A nanobody on a Microbacterium response regulator, one step at a time

Let me begin with a tyrosine. It sits on a helix of our target, a response regulator transcription factor from Microbacterium, and its broad aromatic ring gives a binder something to lie against. Our binder is a nanobody. The structures here are computed, and so is every claim about binding: all of it comes from a structure prediction model, none from a laboratory test.

Target: MGASSPMIAVVIDDDAAERSSVIEVLARAGLAVHSVSPATAVESVRRYSPVVTVLSIDIPDIPDTDGFEIARRIRAESATYLVVLSTRSAQSDVILGYQSGADCYMTKPLRPLELRARVEAMLRRARRS

Starting nanobody: QVQLQESGGGLVQPGGSLRLSCAASGRTSGIFAMSWFRQAPGKEREFVATASWDGGETFYADSVQGRFTVSRDNAKNTVYLQMNSLKPEDTAVYYCAIAGFNPSGRPSRYWGQGTQVTVSS

Here is the predicted structure of the unmutated complex.
């Protein structure tokens, strides 16, 4: 008895190489990582109560609103630190990301050191709370 | 519990300025982000601005870029929105939001009650 459970991260990213890079960053930060599909994203966030959720909104052949809709649904149910990843760098897309509930919007290609720095800074605040 | 109270709203003429304040009370450790949203009558709440806890990264909606500035006073646990060159389109209830971790280490988000800004001749 007595050992605390690790903090949890959820990753939703259909690109295998990018997903692997995100998982490695989060695991090195000490998080227990659950990688899930877009279809189960909202249920998984509800189930796991993650401190960090990384969501790629670039769903092939589907309008932007589907990825942003997943973000809105996640935010409606969770206060998770929500990182949105996207190939879309237009200011209107970034605004829509924050409108949809993102705490951080990162354009692709993924910069693993930047993601690591943001996650570790956030986790330092969690440990001090 | 964290409680947020917005203030500084009011009636102002086009071209005028207001400074909104959002004072956080209660347990405020663990804050990692601050943001402002607004809601005009008959419209959905819309994003206005966000800032990282450190204040180094800010992002603004196109409609307010260059006119609004978010800032934070760490000593007072207060977030500000300086609004210059106000337009009738800025008329809305303004809400502050703070994201952080509660004492158990879990993410939490807190919303203020809102403060009315009316820009009218």
């Amino acid at each position: 008895m007595g050992a605390s459970s690790p903090m949890i991260a959820v990753v939703i990213d259909d690109d295998a190489a990018e997903r692997s890079s995100v998982i490695e960053v989060l695991a090195r930060a000490g998080l227990a990582v659950h990688s899930v599909s877009p279809a189960t994203a909202v249920e998984s966030v509800r189930r796991y109560s993650p401190v960090v959720t990384v969501l790629s909104i670039d769903i092939p052949d589907i309008p932007d609103t589907d990825g942003f809709e997943i973000a809105r649904r996640i935010r409606a149910e969770s206060a998770t630190y929500l990182v949105v990843l996207s190939t879309r760098s237009a200011q209107s897309d970034v605004i829509l990301g924050y409108q949809s509930g993102a705490d951080c919007y990162m354009t692709k290609p993924l910069r693993p050191l930047e993601l690591r720095a943001r996650v570790e800074a956030m986790l330092r605040r969690a440990r001090r709370s | 519990q964290v409680q947020l109270q917005e203030s500084g709203g009011g009636l102002v003429q086009p071209g005028g300025s207001l400074r909104l304040s959002c004072a956080a009370s209660g347990r405020t450790s663990g804050i990692f982000a601050m943001s402002w949203f607004r809601q005009a009558p008959g419209k959905e709440r819309e994003f206005v601005a966000t800032a990282s806890w450190d204040g180094g990264e800010t992002f603004y909606a196109d409609s307010v870029q260059g006119r609004f500035t978010v800032s934070r006073d760490n000593a007072k646990n207060t977030v500000y929105l300086q609004m210059n060159s106000l337009k009738p389109e800025d008329t809305a209830v303004y809400y502050c939001a703070i994201a952080g971790f509660n004492p158990s280490g879990r993410p939490s988000r807190y919303w203020g009650q809102g403060t009315q800004v009316t820009v009218s001749s």

The tyrosine is the target's Y98. In the starting pose, the binder's F47, T50 and F59 all rest on it, and F59 also reaches Q91, V94 and I95 along the same helix. A second region is greasy: the binder's F101, in CDR3, sits against V51, M122 and A126 of the target, while F32, in CDR1, covers Y81 and M122. Charge matters too. The binder's R109 pairs with the target's D103, and its E57 with the target's R118. At each step, mutations go into the best design so far, which I call the parent.

1. Relative to the parent, D54S+S108L makes the predicted interaction with the target weaker, so the parent stays. D54 is in CDR2 and only grazes the target's R125; as serine it hydrogen-bonds to Y81 instead. Position 108, in CDR3, has slight contact with A79 before and after. Elsewhere the binder gives up two hydrogen bonds, from N102 to S129 and from R106 to S49. My guess is that those losses outweigh the one new bond, but the pair can't be split.

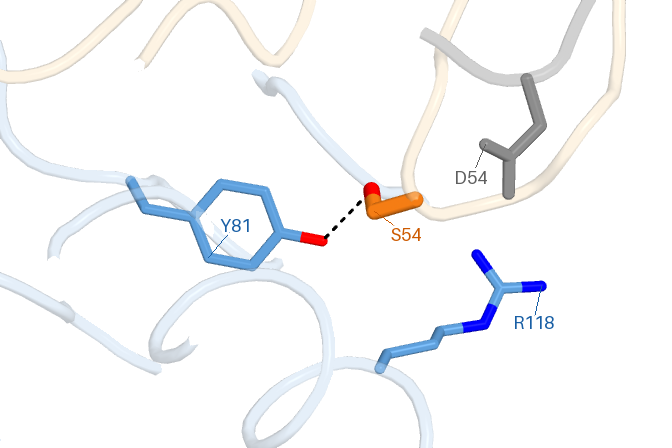
D54S with the old binder laid onto the new pose, near the target's Y81 and R118; the old side chain is gray, the new one orange and the target's residues blue. Here and below, any dashes link polar atoms that lie close in one sampled model; the text follows the consensus of the predictions, so the two can differ.

2. Looked at A99R next. Predicted call: it reduces binding, and by a lot, so the parent is kept. A99 is a small CDR3 residue just touching the target's D103. The arginine forms a salt bridge with D103 and lies along R75 and A79, which sounds attractive. But the binder's R109 already does that job, and R75 is positive as well. Meanwhile, the backbone hydrogen bonds from the binder's R45 and F47 to Q99 disappear, as does F32's contact with M122. A likely reason is that one more bulky positive charge is too much here.

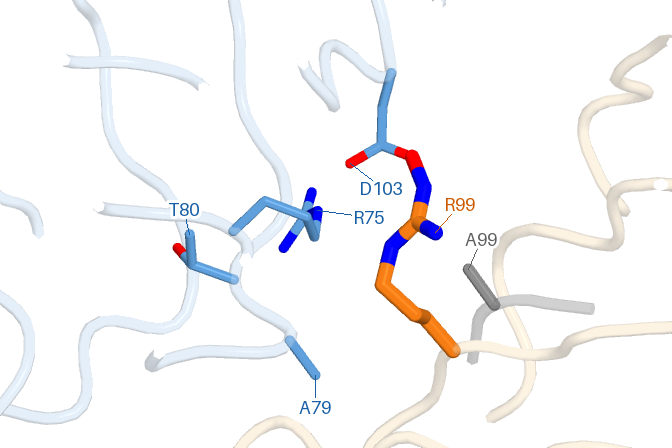
A99R beside the target's R75, A79, T80 and D103.

3. The way I see it, G30Q+T50L is a loss for binding, as predicted, and the parent doesn't change. In CDR1, G30 brushes R125 and S129 of the target, and glutamine settles against R125. In CDR2, leucine at 50 still lies on Y98, just as threonine does. The damage shows up next door: the binder's F59 no longer touches Q91 or I95, and D62 has less contact with Q91. Perhaps the added bulk disturbs those neighbors, though I can't say which mutation is responsible.

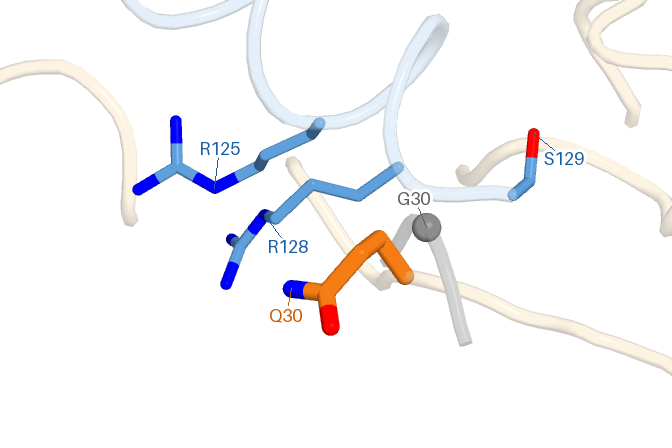
G30Q near the target's R125, R128 and S129.

4. With R109T in place, the binder appears to underperform the parent by a wide margin in the prediction, and the parent carries on. R109, in CDR3, makes the salt bridge with the target's D103 and rests on R75 and A79, even though R75 carries the same charge. For threonine, the model can't settle on a trustworthy placement. The plain inference is that a short, uncharged side chain can't replace that salt bridge.

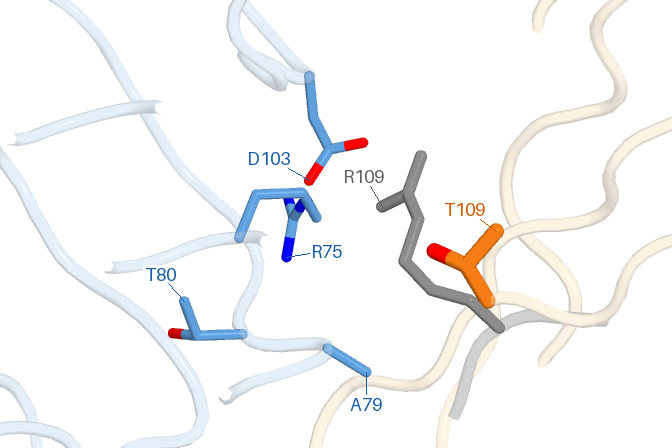
R109T laid onto the earlier design's pose, with the target's R75, A79, T80 and D103.

5. From what the model says, T50I+F101L likely has no real effect on binding, so neither mutation is carried forward. Isoleucine at 50 keeps Y98 and adds contact with the target's D103. Leucine at 101 keeps V51 and A126 and picks up M7, but lets go of M122. The binder's N102 also loses its backbone hydrogen bond to S129. Leucine is smaller than phenylalanine and has no ring, so a gain at 50 may be hiding a cost at 101. That remains a guess.

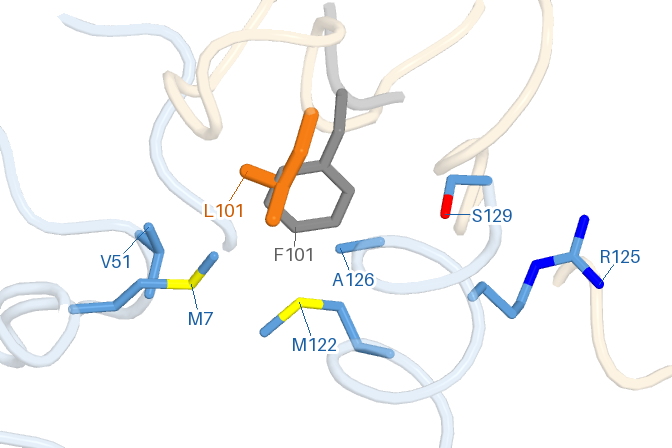
F101L among the target's M7, V51, M122, R125, A126 and S129.

6. Relative to the parent, G105I+S108K gives a weaker interaction by the model's reckoning, and the parent stands. Both positions are in CDR3. G105 lightly touches M7, V51, A126 and S129 of the target; isoleucine sits more firmly on M7. Lysine at 108 meets A79 as slightly as serine does. The binder's W53 and D54 even gain hydrogen bonds, to R125 and Y81, while N102 loses its bond to S129. On balance the contacts don't explain this result, and I'd rather leave it open.

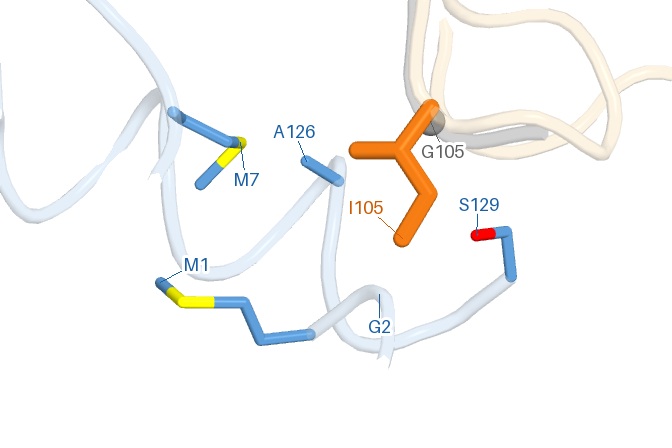
G105I near the target's M1, G2, M7, A126 and S129.

7. Looked at W53E. Predicted call: it reduces binding, and the parent remains. W53 is a CDR2 residue lying against the target's R125. Glutamate stays on R125 and adds a salt bridge, so on charge alone you might expect a gain. What goes is the large aromatic surface, and I infer that the new charge pair doesn't make up for it.

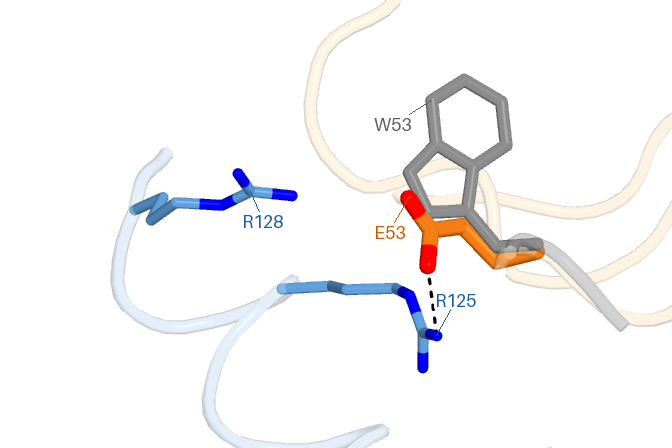
W53E beside the target's R125 and R128.

8. The way I see it, P107K is a loss for binding, and the model expects a large one. The parent holds. P107, in CDR3, nestles against V51, A79 and T80 of the target. Once it is lysine, the model no longer places it with any confidence. That spot is mostly nonpolar, so a long charged chain is probably a poor fit.

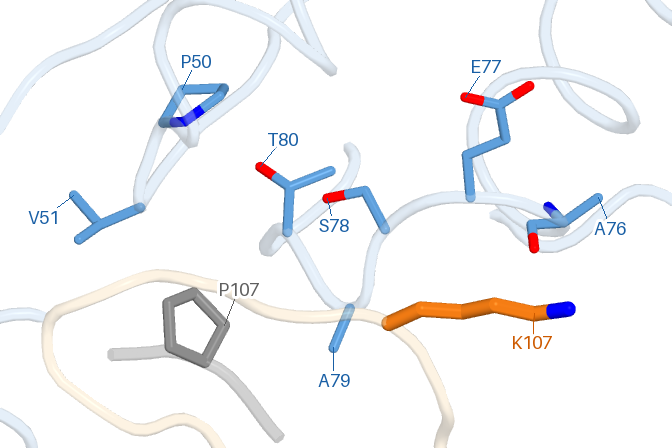
P107K laid onto the earlier design's pose, with the target's P50, V51, A76, E77, S78, A79 and T80.

9. With F32Y+D54R in place, the binder appears to fall far behind the parent, again by prediction, so the parent is unchanged. F32 covers the target's Y81 and M122; D54 lightly meets R125. Neither replacement gets a reliable position. Arginine at 54 would put positive charge near the target's positive R125, which is a plausible problem, but the tyrosine may share the blame.

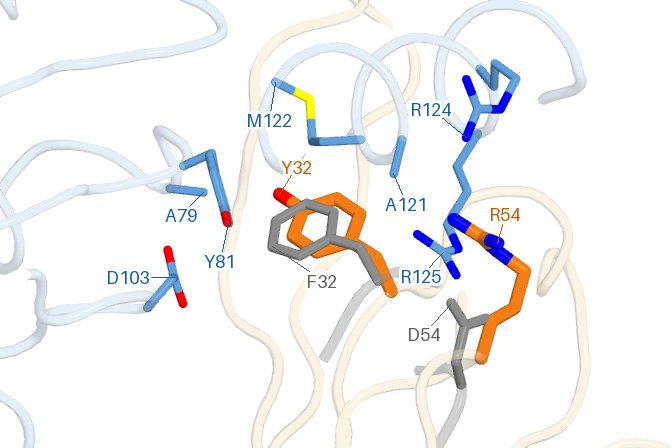
F32Y and D54R laid onto the earlier design's pose, with the target's A79, Y81, D103, A121, M122, R124 and R125.

10. From what the model says, T50I+P103S likely enhances binding, and this design becomes the new parent. Isoleucine at 50 again covers Y98 and reaches D103 of the target. P103, in CDR3, only grazes S129, and serine there has no lasting contact. The binder's S29 gains a backbone hydrogen bond to R125, while N102 loses its own to S129. Extra greasy surface on Y98 is the likeliest help, though P103S can't be ruled out as a contributor.

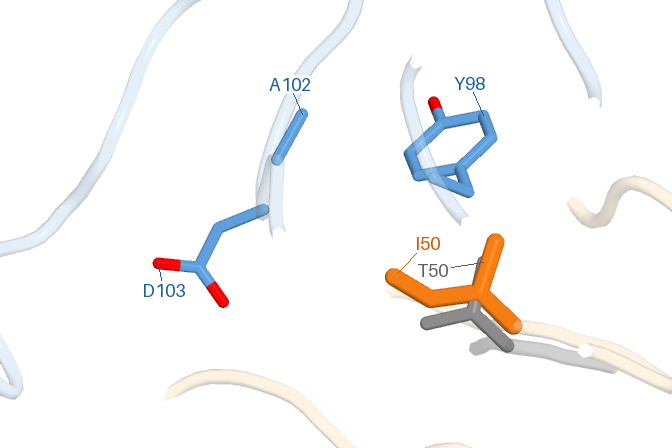
T50I near the target's Y98, A102 and D103.

11. Relative to the parent, F101W makes the predicted interaction with the target stronger, and it is carried forward. Phenylalanine here touches V51, M122 and A126. Tryptophan keeps all three, adds M7, L123 and R125, and its side chain hydrogen-bonds to the backbone of M122. The binder's P107 does lose T80. With a single mutation the credit is clear, and the larger ring system, with its polar NH, is a sensible reason.

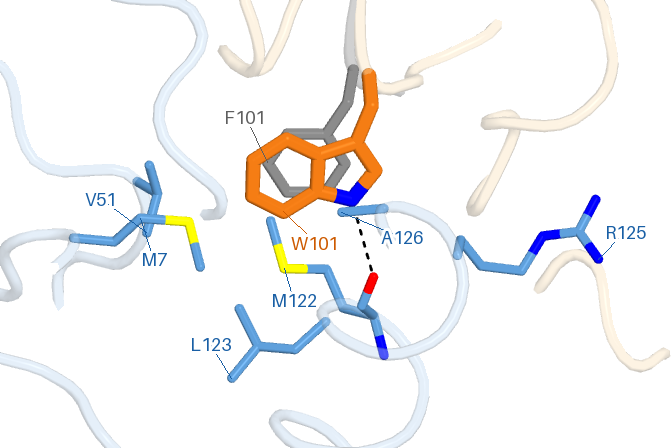
F101W among the target's M7, V51, M122, L123, R125 and A126.

12. Looked at S104R. Predicted call: it does next to nothing to binding, so the parent stays. This CDR3 position has no steady contact with the target as serine, and none as arginine. A side chain that doesn't meet the target has little to change.

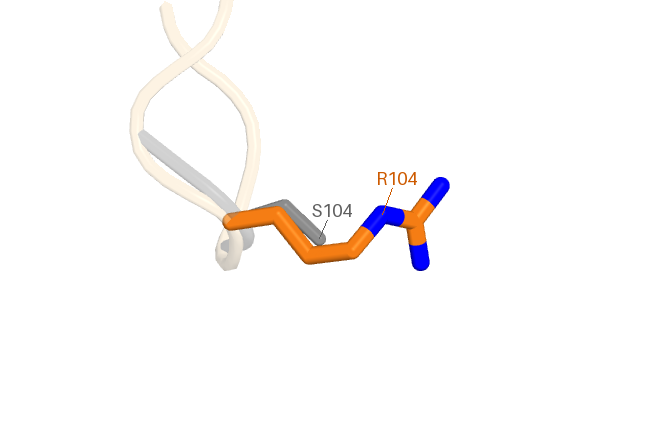
S104R, with no target residue close enough to be drawn.

13. The way I see it, S29T is a non-event for binding, as modelled, and S29 is kept. In CDR1, the serine's backbone hydrogen-bonds to the target's R125; with threonine, the backbone bond goes to R128. One bond replaces another, and the two side chains are chemically alike, which fits a level result.

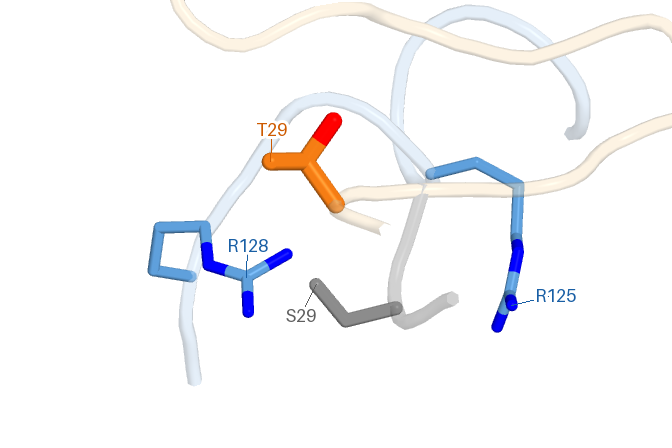
S29T near the target's R125 and R128.

14. With F32W in place, the binder appears to outbind the parent in the prediction, and it becomes the new one. Tryptophan still covers Y81 and M122 of the target, but gives up R125. The binder's R109 also loses A79. In exchange, the neighboring D54 now hydrogen-bonds to Y81 and rests on Y81 and R118. So the benefit of the bigger aromatic may come partly through D54.

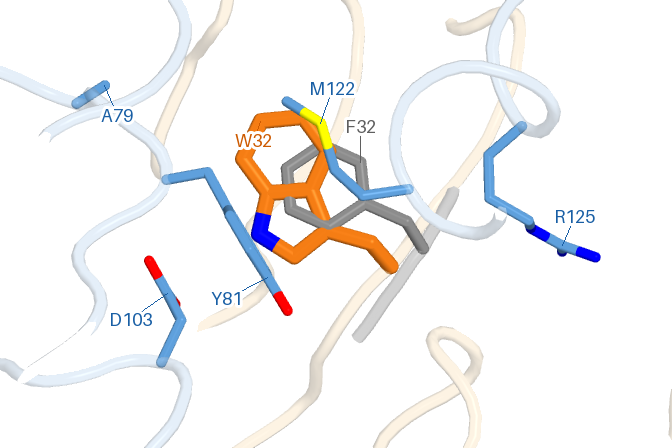
F32W near the target's A79, Y81, D103, M122 and R125.

15. From what the model says, S29F+G56D likely diminishes binding, and severely, so the parent stays. Phenylalanine at 29 and aspartate at 56, in CDR2, both end up without steady contact. The binder's E57 pairs with the target's R118 but also sits near E114, a like charge. D54 loses everything it had on Y81 and R118. Losing those contacts is a fair suspect, but which mutation causes it stays unknown.

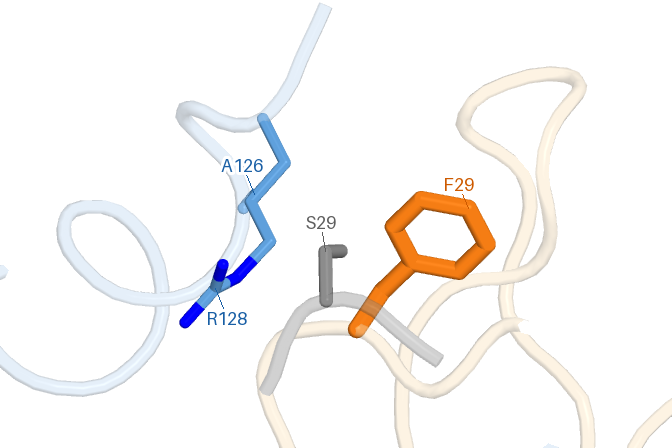
S29F near the target's A126 and R128.

That was the last step, so the best design is the parent from step 14. It carries F32W, T50I, F101W and P103S, and the model ranks it far above the start.

Final nanobody: QVQLQESGGGLVQPGGSLRLSCAASGRTSGIWAMSWFRQAPGKEREFVAIASWDGGETFYADSVQGRFTVSRDNAKNTVYLQMNSLKPEDTAVYYCAIAGWNSSGRPSRYWGQGTQVTVSS

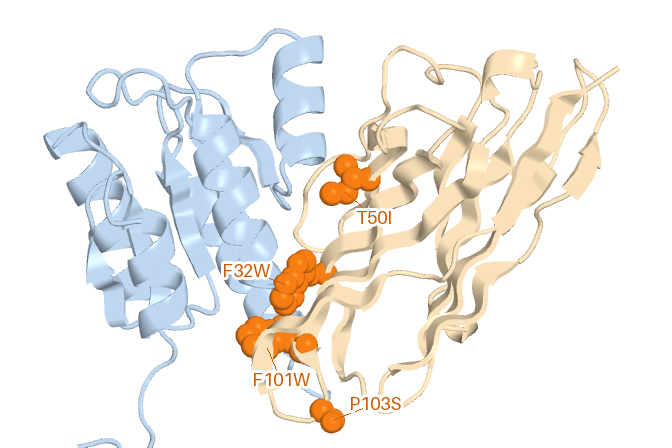
The whole final complex, target pale blue and binder pale orange, with the side chains that differ from the start as orange spheres.

So what does this target want from a binder? The predictions favor large aromatics at 101 and 32, over the greasy region around M122, with tryptophan ahead of phenylalanine at both. They favor keeping tryptophan at 53, against R125. At 50, isoleucine on Y98 looks promising, but it was only ever tried with a partner, and leucine came in a losing pair. R109 should stay, for D103, and so should P107, on its mostly nonpolar patch. An acid at 54 suits the positive R118 in the final pose; serine and arginine there both came in losing pairs, so that lesson is softer. Avoid a second arginine at 99, and be wary of adding bulk or charge at 29 and 56 together. F47, F59 and D62 hold the Y98 helix in the final pose and were never changed, so I would leave them alone. And remember A99R and W53E: a new salt bridge doesn't guarantee a better predicted binder.